# Shaping a Helical Minibinder Against an Lrp/AsnC Regulator

The starting design is a 76-residue minibinder that lays two helices across the strands and adjoining loops of a bacterial transcriptional regulator of the Lrp/AsnC family. All structures and binding outcomes described here are computer predictions, not measurements.

Target sequence: MPLKAYVLINTQIGKTSEVAETLRNMPEIKHLDIIMGPYDIIAEVETKDHDELSEMVLKKLQTIEYIQHTMTCPVLKVEGD

Starting binder sequence: HSSKRSLEKILREIEESREEWRKLLRKLERKAEEARGNGNEEEARKYEKKIEETKEAIEAPEEAIRVLEEILAALS

Co-folded model of the target and the binder:
């Protein structure tokens, strides 16, 4: 069952569109919106498991130039058994 | 502006996730109480550590909700 998170991303001033285009090329990014507030982008991320989510956040996002700060908000669903 | 509707959907989803985090927290608190009541101090400490971790994890959805509410208020 895939894992879902929203990642809020702050970018260097003037670089938001460039960062958004880079993010759109990543398969883990299912959708994103450019927003006006303390964060510049909110991205919907889906991965197959916790390990893949951690790798995406810690390794892939960290290699993207002009990202200043991120906040990852996992979507927790309690599965009904 | 591209999608007030999309941001409202995201907000609702994060609010629902926050409630699931709160349910998990309550379950862990009950398990810690049960372990302590049975004199199982090692198990109680295990749950108490998980409680602390869960309280820290809840901070992200709380902040995200605050941010999205501010953005949506500015759009109305």
């Amino acid at each position: 069952m895939p894992l879902k998170a929203y990642v809020l991303i702050n970018t260097q001033i003037g670089k938001t569109s460039e960062v958004a285009e880079t993010l759109r090329n990543m398969p883990e990014i299912k959708h994103l919106d450019i927003i006006m507030g303390p964060y510049d982008i909110i991205a919907e991320v889906e991965t197959k498991d916790h390990d893949e989510l951690s790798e995406m956040v810690l390794k892939k996002l960290q290699t993207i130039e002009y990202i200043q700060h991120t906040m990852t908000c996992p979507v927790l669903k309690v599965e009904g058994d | 502006h591209s999608s007030k509707r999309s941001l409202e959907k995201i907000l609702r989803e994060i609010e629902e996730s926050r409630e699931e985090w709160r349910k998990l927290l309550r379950k862990l608190e009950r398990k810690a109480e049960e372990a302590r009541g049975n004199g199982n101090e090692e198990e109680a400490r295990k749950y108490e550590k998980k409680i602390e971790e869960t309280k820290e994890a809840i901070e992200a959805p709380e902040e995200a909700i605050r941010v999205l509410e501010e953005i949506l208020a500015a759009l109305s």

Along the binder's first helix, Ser6 hydrogen-bonds to target Asp33, while Ile10 and Ile14 lie against target Tyr6. Binder Glu13 pairs with target Lys4 and Lys77, and binder Ser17, Glu20 and Trp21 meet the target loop running from Val75 to Val78. On the second helix, Ala60, Pro61 and Ala64 gather around target Cys73, and binder Val67, Leu68 and Ile71 cover a largely nonpolar patch that includes target Leu8, Ile35, Tyr39 and Ile42.

Each variant carries a mutation in the binder and is compared with the reference, the best design up to that point.

## Around target Pro74 and Leu76

The first variant makes Pro61→His in the second helix, and the predicted effect is strongly positive. Proline touches only target Cys73. Histidine keeps that contact, extends to target Pro74 and hydrogen-bonds to its backbone. Elsewhere, binder Trp21 also gains a bond to that backbone, Ser6 bonds to target His31 and Leu7 meets target Asp33, while binder Ala60 and Ala64 lose contact with target Cys73.

The gain plausibly comes from supplying donors to an exposed backbone carbonyl. Removing proline, which cannot donate a helical hydrogen bond, may also let the helix sit better. This variant becomes the reference.

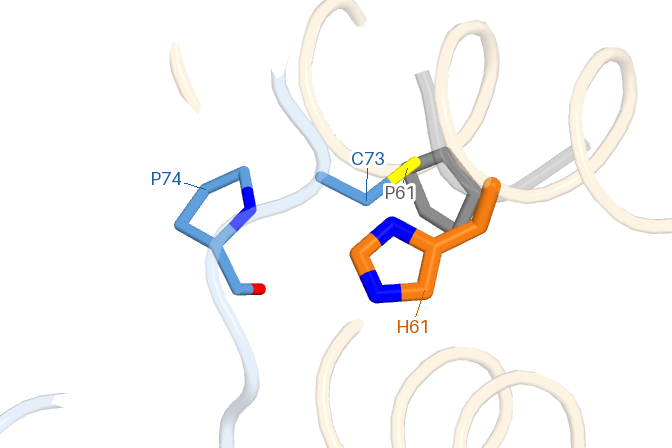
Pro61→His beside target Cys73 and Pro74, with the old side chain in gray, the new one in orange and target residues in blue. Here and below, any dashes link polar atoms that lie close in one sampled model; the discussion ignores those that don't recur across predictions.

Trp21→Tyr, in the first helix, is predicted to be harmful. Like tryptophan, tyrosine rests against target Pro74 and Leu76 and bonds to the Pro74 backbone. The only loss is the distant bond from binder Ser6 to target His31, so the contacts offer little explanation. The larger indole ring may simply fit this site better, and Trp21 stays.

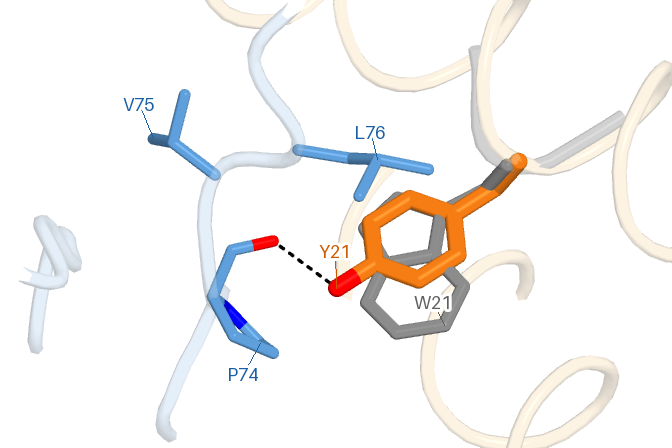
Trp21→Tyr with target Pro74, Val75 and Leu76.

One helical turn along, Leu24→Ile also has a negative predicted effect. In the reference, leucine leans on target Leu76, which isoleucine hardly reaches, and the bond from Ser6 to target His31 again disappears. Isoleucine branches closer to the backbone, which probably leaves its nonpolar bulk poorly placed for this loop. Leucine is retained.

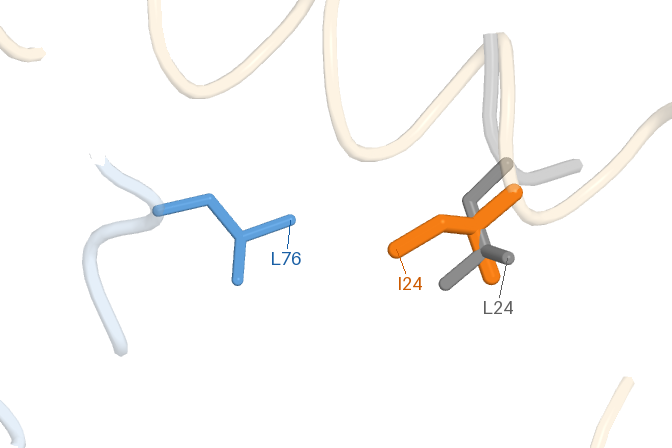
Leu24→Ile next to target Leu76.

## The target's lysines and flanking loops

Glu13→Ile, in the first helix, is predicted to be very harmful. Glutamate forms salt bridges with target Lys4 and Lys77 and a hydrogen bond with target Tyr6. Isoleucine touches target Tyr6 and Val75 but can make none of those polar interactions. Nonpolar contact appears to be a poor substitute for a negative charge between lysines, and the mutation is dropped.

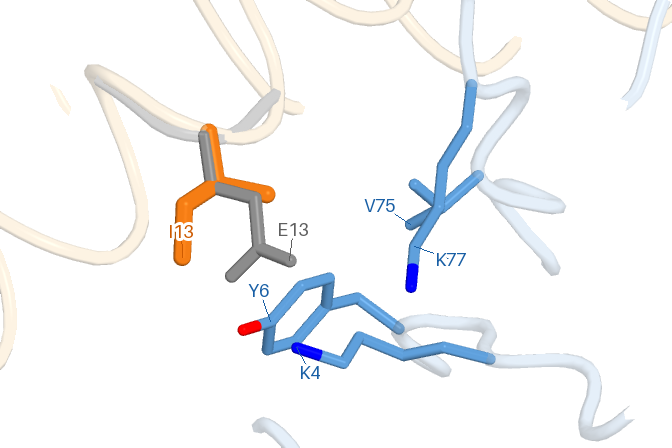
Glu13→Ile among target Lys4, Tyr6, Val75 and Lys77.

For Ile71→Trp, near the end of the second helix, the predicted effect is neutral. Isoleucine contacts target Ile35, and tryptophan spreads over both that residue and target Met36. Covering more of this loop brings no evident advantage, so the reference stands.

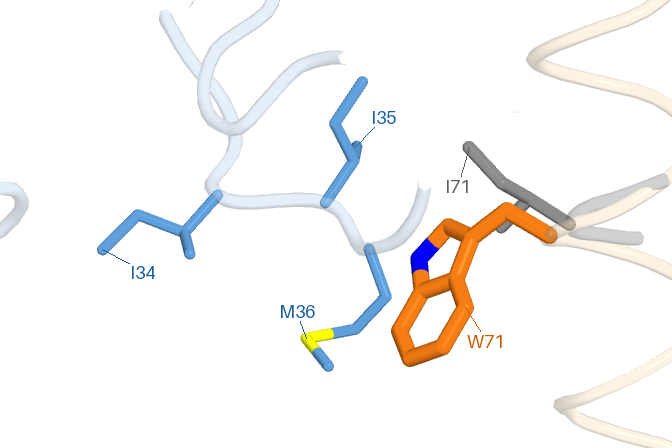
Ile71→Trp alongside target Ile34, Ile35 and Met36.

Back in the first helix, Ser17→Phe has a strongly negative predicted effect. Serine tucks against target Val75 and hydrogen-bonds to the backbone of target Leu76. Phenylalanine loses that bond and contacts target Lys4, Tyr6 and Val75. Binder Glu20 also loses its contact with target Val78, and Trp21 no longer nestles against target Pro74, suggesting that the ring wedges its neighbors away from the target. Serine is kept.

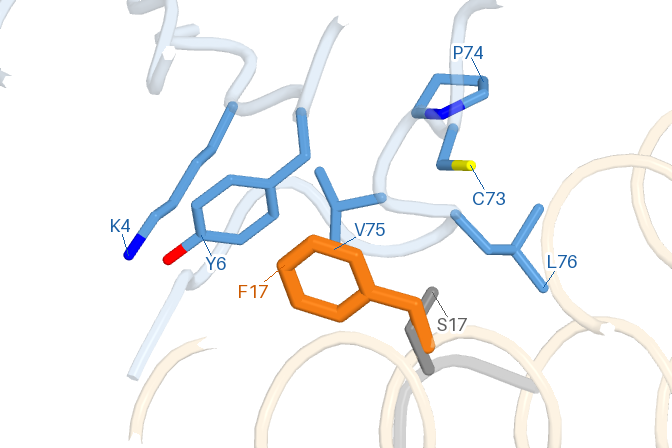
Ser17→Phe with target Lys4, Tyr6 and the stretch from Cys73 to Leu76.

## The target's strands and their borders

Ala60→Val, in the second helix, is predicted to be harmless. In the reference, alanine touches target Met71, and valine also reaches target Cys73. The added nonpolar contact yields no clear gain and is not carried forward.

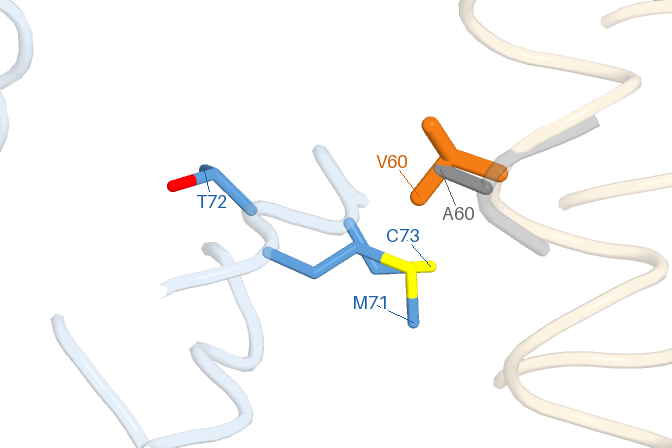
Ala60→Val facing target Met71, Thr72 and Cys73.

A longer side chain at the same site, Ala60→Met, likewise has a neutral predicted effect. Methionine keeps the contact with target Met71 and extends to target Thr72. There seems to be room beside this strand, but little reward for filling it. The reference is unchanged.

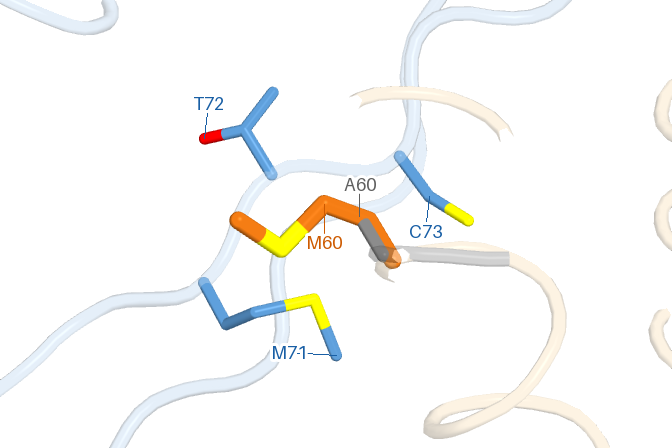
Ala60→Met beside target Met71, Thr72 and Cys73.

Near the start of the first helix, Ser6→His is predicted to be harmless. Histidine reproduces serine's hydrogen bonds to target His31 and Asp33 and also rests against His31. Either polar side chain apparently serves, so serine remains.

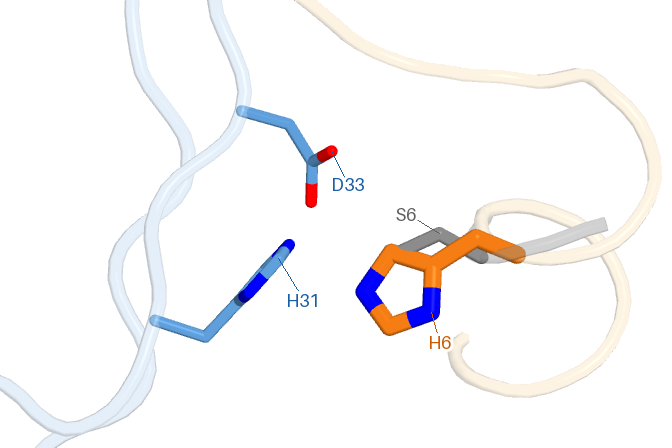
Ser6→His with target His31 and Asp33.

Ser17→Lys is predicted to be severely harmful. The variant cannot be placed reliably on the target, so it is unclear what replaces serine's contact with target Val75 and its bond to the target Leu76 backbone. Taken with the phenylalanine result, this suggests a site with room for a small hydroxyl-bearing residue but not a large one, whether aromatic or charged. The mutation is discarded.

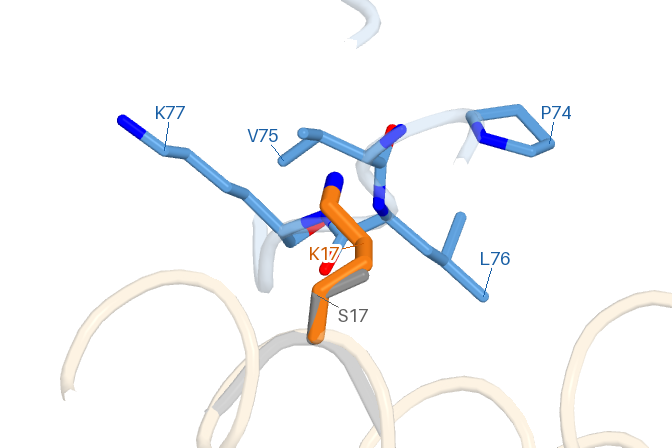
Ser17→Lys, laid onto the earlier design's pose, with target Pro74, Val75, Leu76 and Lys77.

With Ser6→Arg, the predicted effect is neutral. Arginine exchanges serine's hydrogen bonds to target His31 and Asp33 for close contact and a salt bridge with Asp33, and binder Glu63 gains a hydrogen bond to target Tyr39. A charge pair near the rim of an interface competes with water, which may explain the even trade. The reference keeps serine.

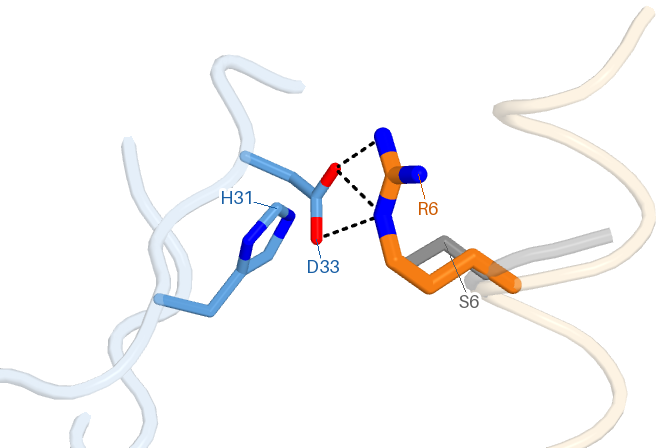
Ser6→Arg near target His31 and Asp33.

Ala60→Tyr is predicted to be neither helpful nor harmful. Like methionine, tyrosine adds target Thr72 to alanine's contact with target Met71, and its hydroxyl finds no bonding partner on the target. Aromatic bulk seems no more useful here than aliphatic bulk, and the variant is set aside.

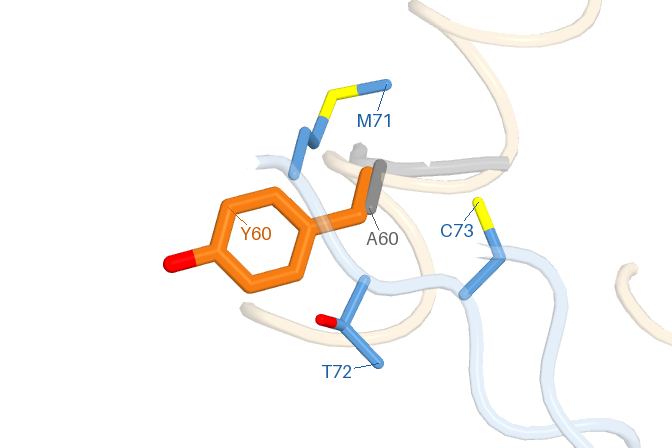
Ala60→Tyr against target Met71, Thr72 and Cys73.

## The patch at target Ile35 and Ile42

Leu7→Tyr, in the first helix, has a neutral predicted effect. Leucine lies against target Asp33 and Ile35, whereas tyrosine hydrogen-bonds to Asp33. Binder Ser6 loses its bonds to target His31 and Asp33, and Val67 parts from target Leu8, but binder Glu63 now touches and bonds to target Tyr39. These gains and losses may roughly cancel, and leucine stays.

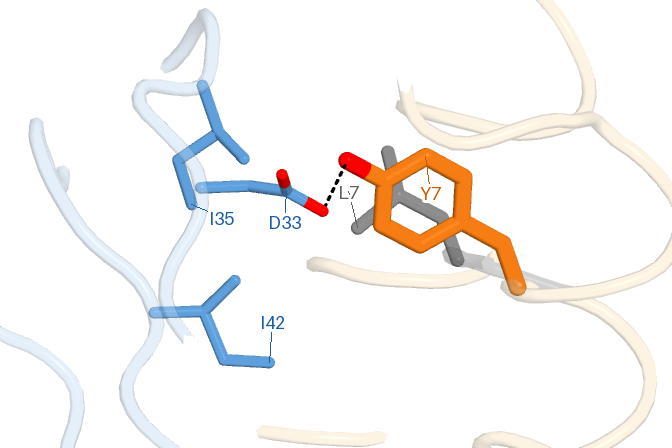
Leu7→Tyr with target Asp33, Ile35 and Ile42.

In the second helix, Leu68→Ile is predicted to be harmless. Leucine sits against target Ile42, which isoleucine only grazes, and binder Leu7 loses contact with target Asp33. The reference is unchanged. The same substitution carries a predicted cost at binder position 24, which suggests that snug contact matters more at target Leu76 than at Ile42.

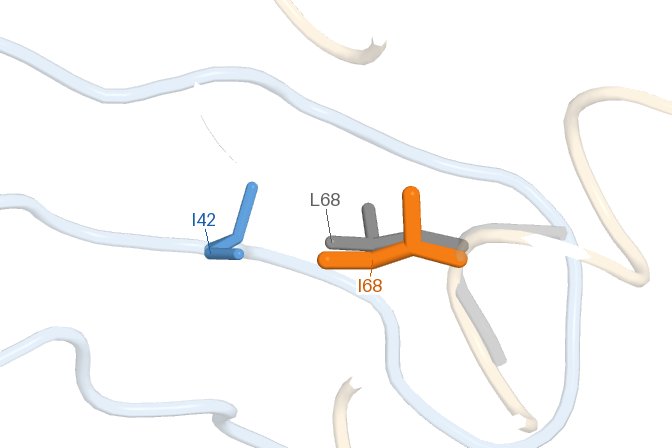
Leu68→Ile beside target Ile42.

## The target segment from Met71 to Val78

Ala60→Asn is predicted to be helpful. Asparagine preserves alanine's contact with target Met71 and adds a hydrogen bond to the backbone of target Thr72. Binder Glu63 also bonds to target Tyr39, but that bond appears in the neutral Ser6→Arg and Leu7→Tyr variants too. The backbone bond is the likelier cause, since valine, methionine and tyrosine all touch this strand without making it and bring no gain. This variant, carrying Asn60 and His61, becomes the reference.

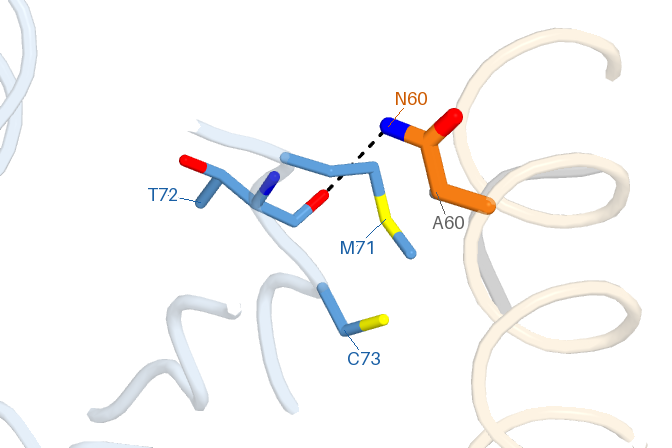
Ala60→Asn alongside target Met71, Thr72 and Cys73.

For Glu20→Asn, in the first helix, the predicted effect is neutral. Glutamate stretches along target Leu76, Lys77 and Val78. The shorter asparagine touches only Leu76 and hydrogen-bonds to its backbone. The new bond may just offset the lost reach and charge, and glutamate is retained.

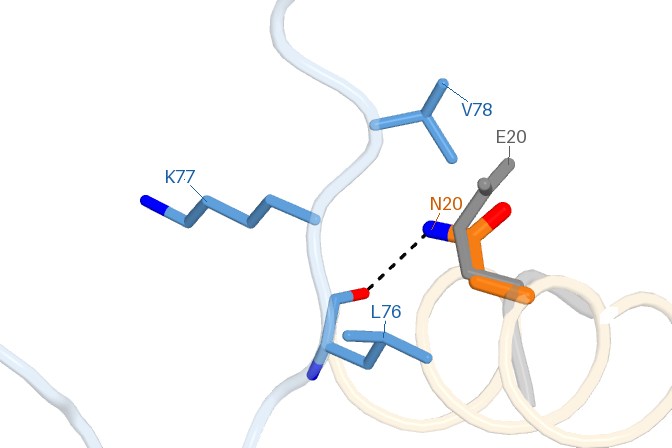
Glu20→Asn with target Leu76, Lys77 and Val78.

## The interface as a whole

The best design combines Pro61→His with Ala60→Asn, and its predicted binding is far better than that of the starting design.

Final binder sequence: HSSKRSLEKILREIEESREEWRKLLRKLERKAEEARGNGNEEEARKYEKKIEETKEAIENHEEAIRVLEEILAALS

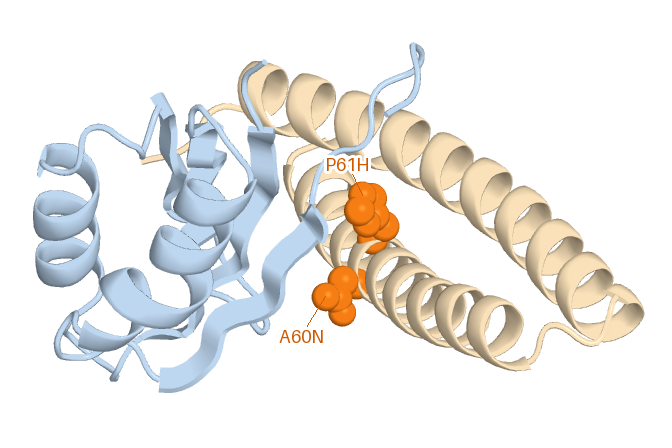
The final complex, with the target in pale blue, the binder in pale orange and the changed side chains, Asn60 and His61, as orange spheres.

The predictions favor a binder that hydrogen-bonds to the target's backbone between Thr72 and Leu76. Binder Asn60 serves target Thr72, binder His61 and Trp21 serve target Pro74, and binder Ser17 serves target Leu76. They also favor an acidic side chain at binder position 13, facing target Lys4 and Tyr6, and leucine at position 24 against target Leu76.

Nonpolar residues supply much of the remaining contact. Binder Ile10 and Ile14 cover target Tyr6, and binder Ala64 and Val67 cover target Leu8, although no variant tests these positions. Binder positions 6, 7, 20, 68 and 71 tolerate the alternatives tried, with no predicted gain.

The predictions argue most strongly against proline at binder position 61, a large side chain at 17 and a nonpolar replacement at 13. They also disfavor tyrosine at 21 and isoleucine at 24. Extra bulk at 60 or 71 earns nothing on its own, and position 60 is better served by a short polar side chain that can bond to the target's backbone.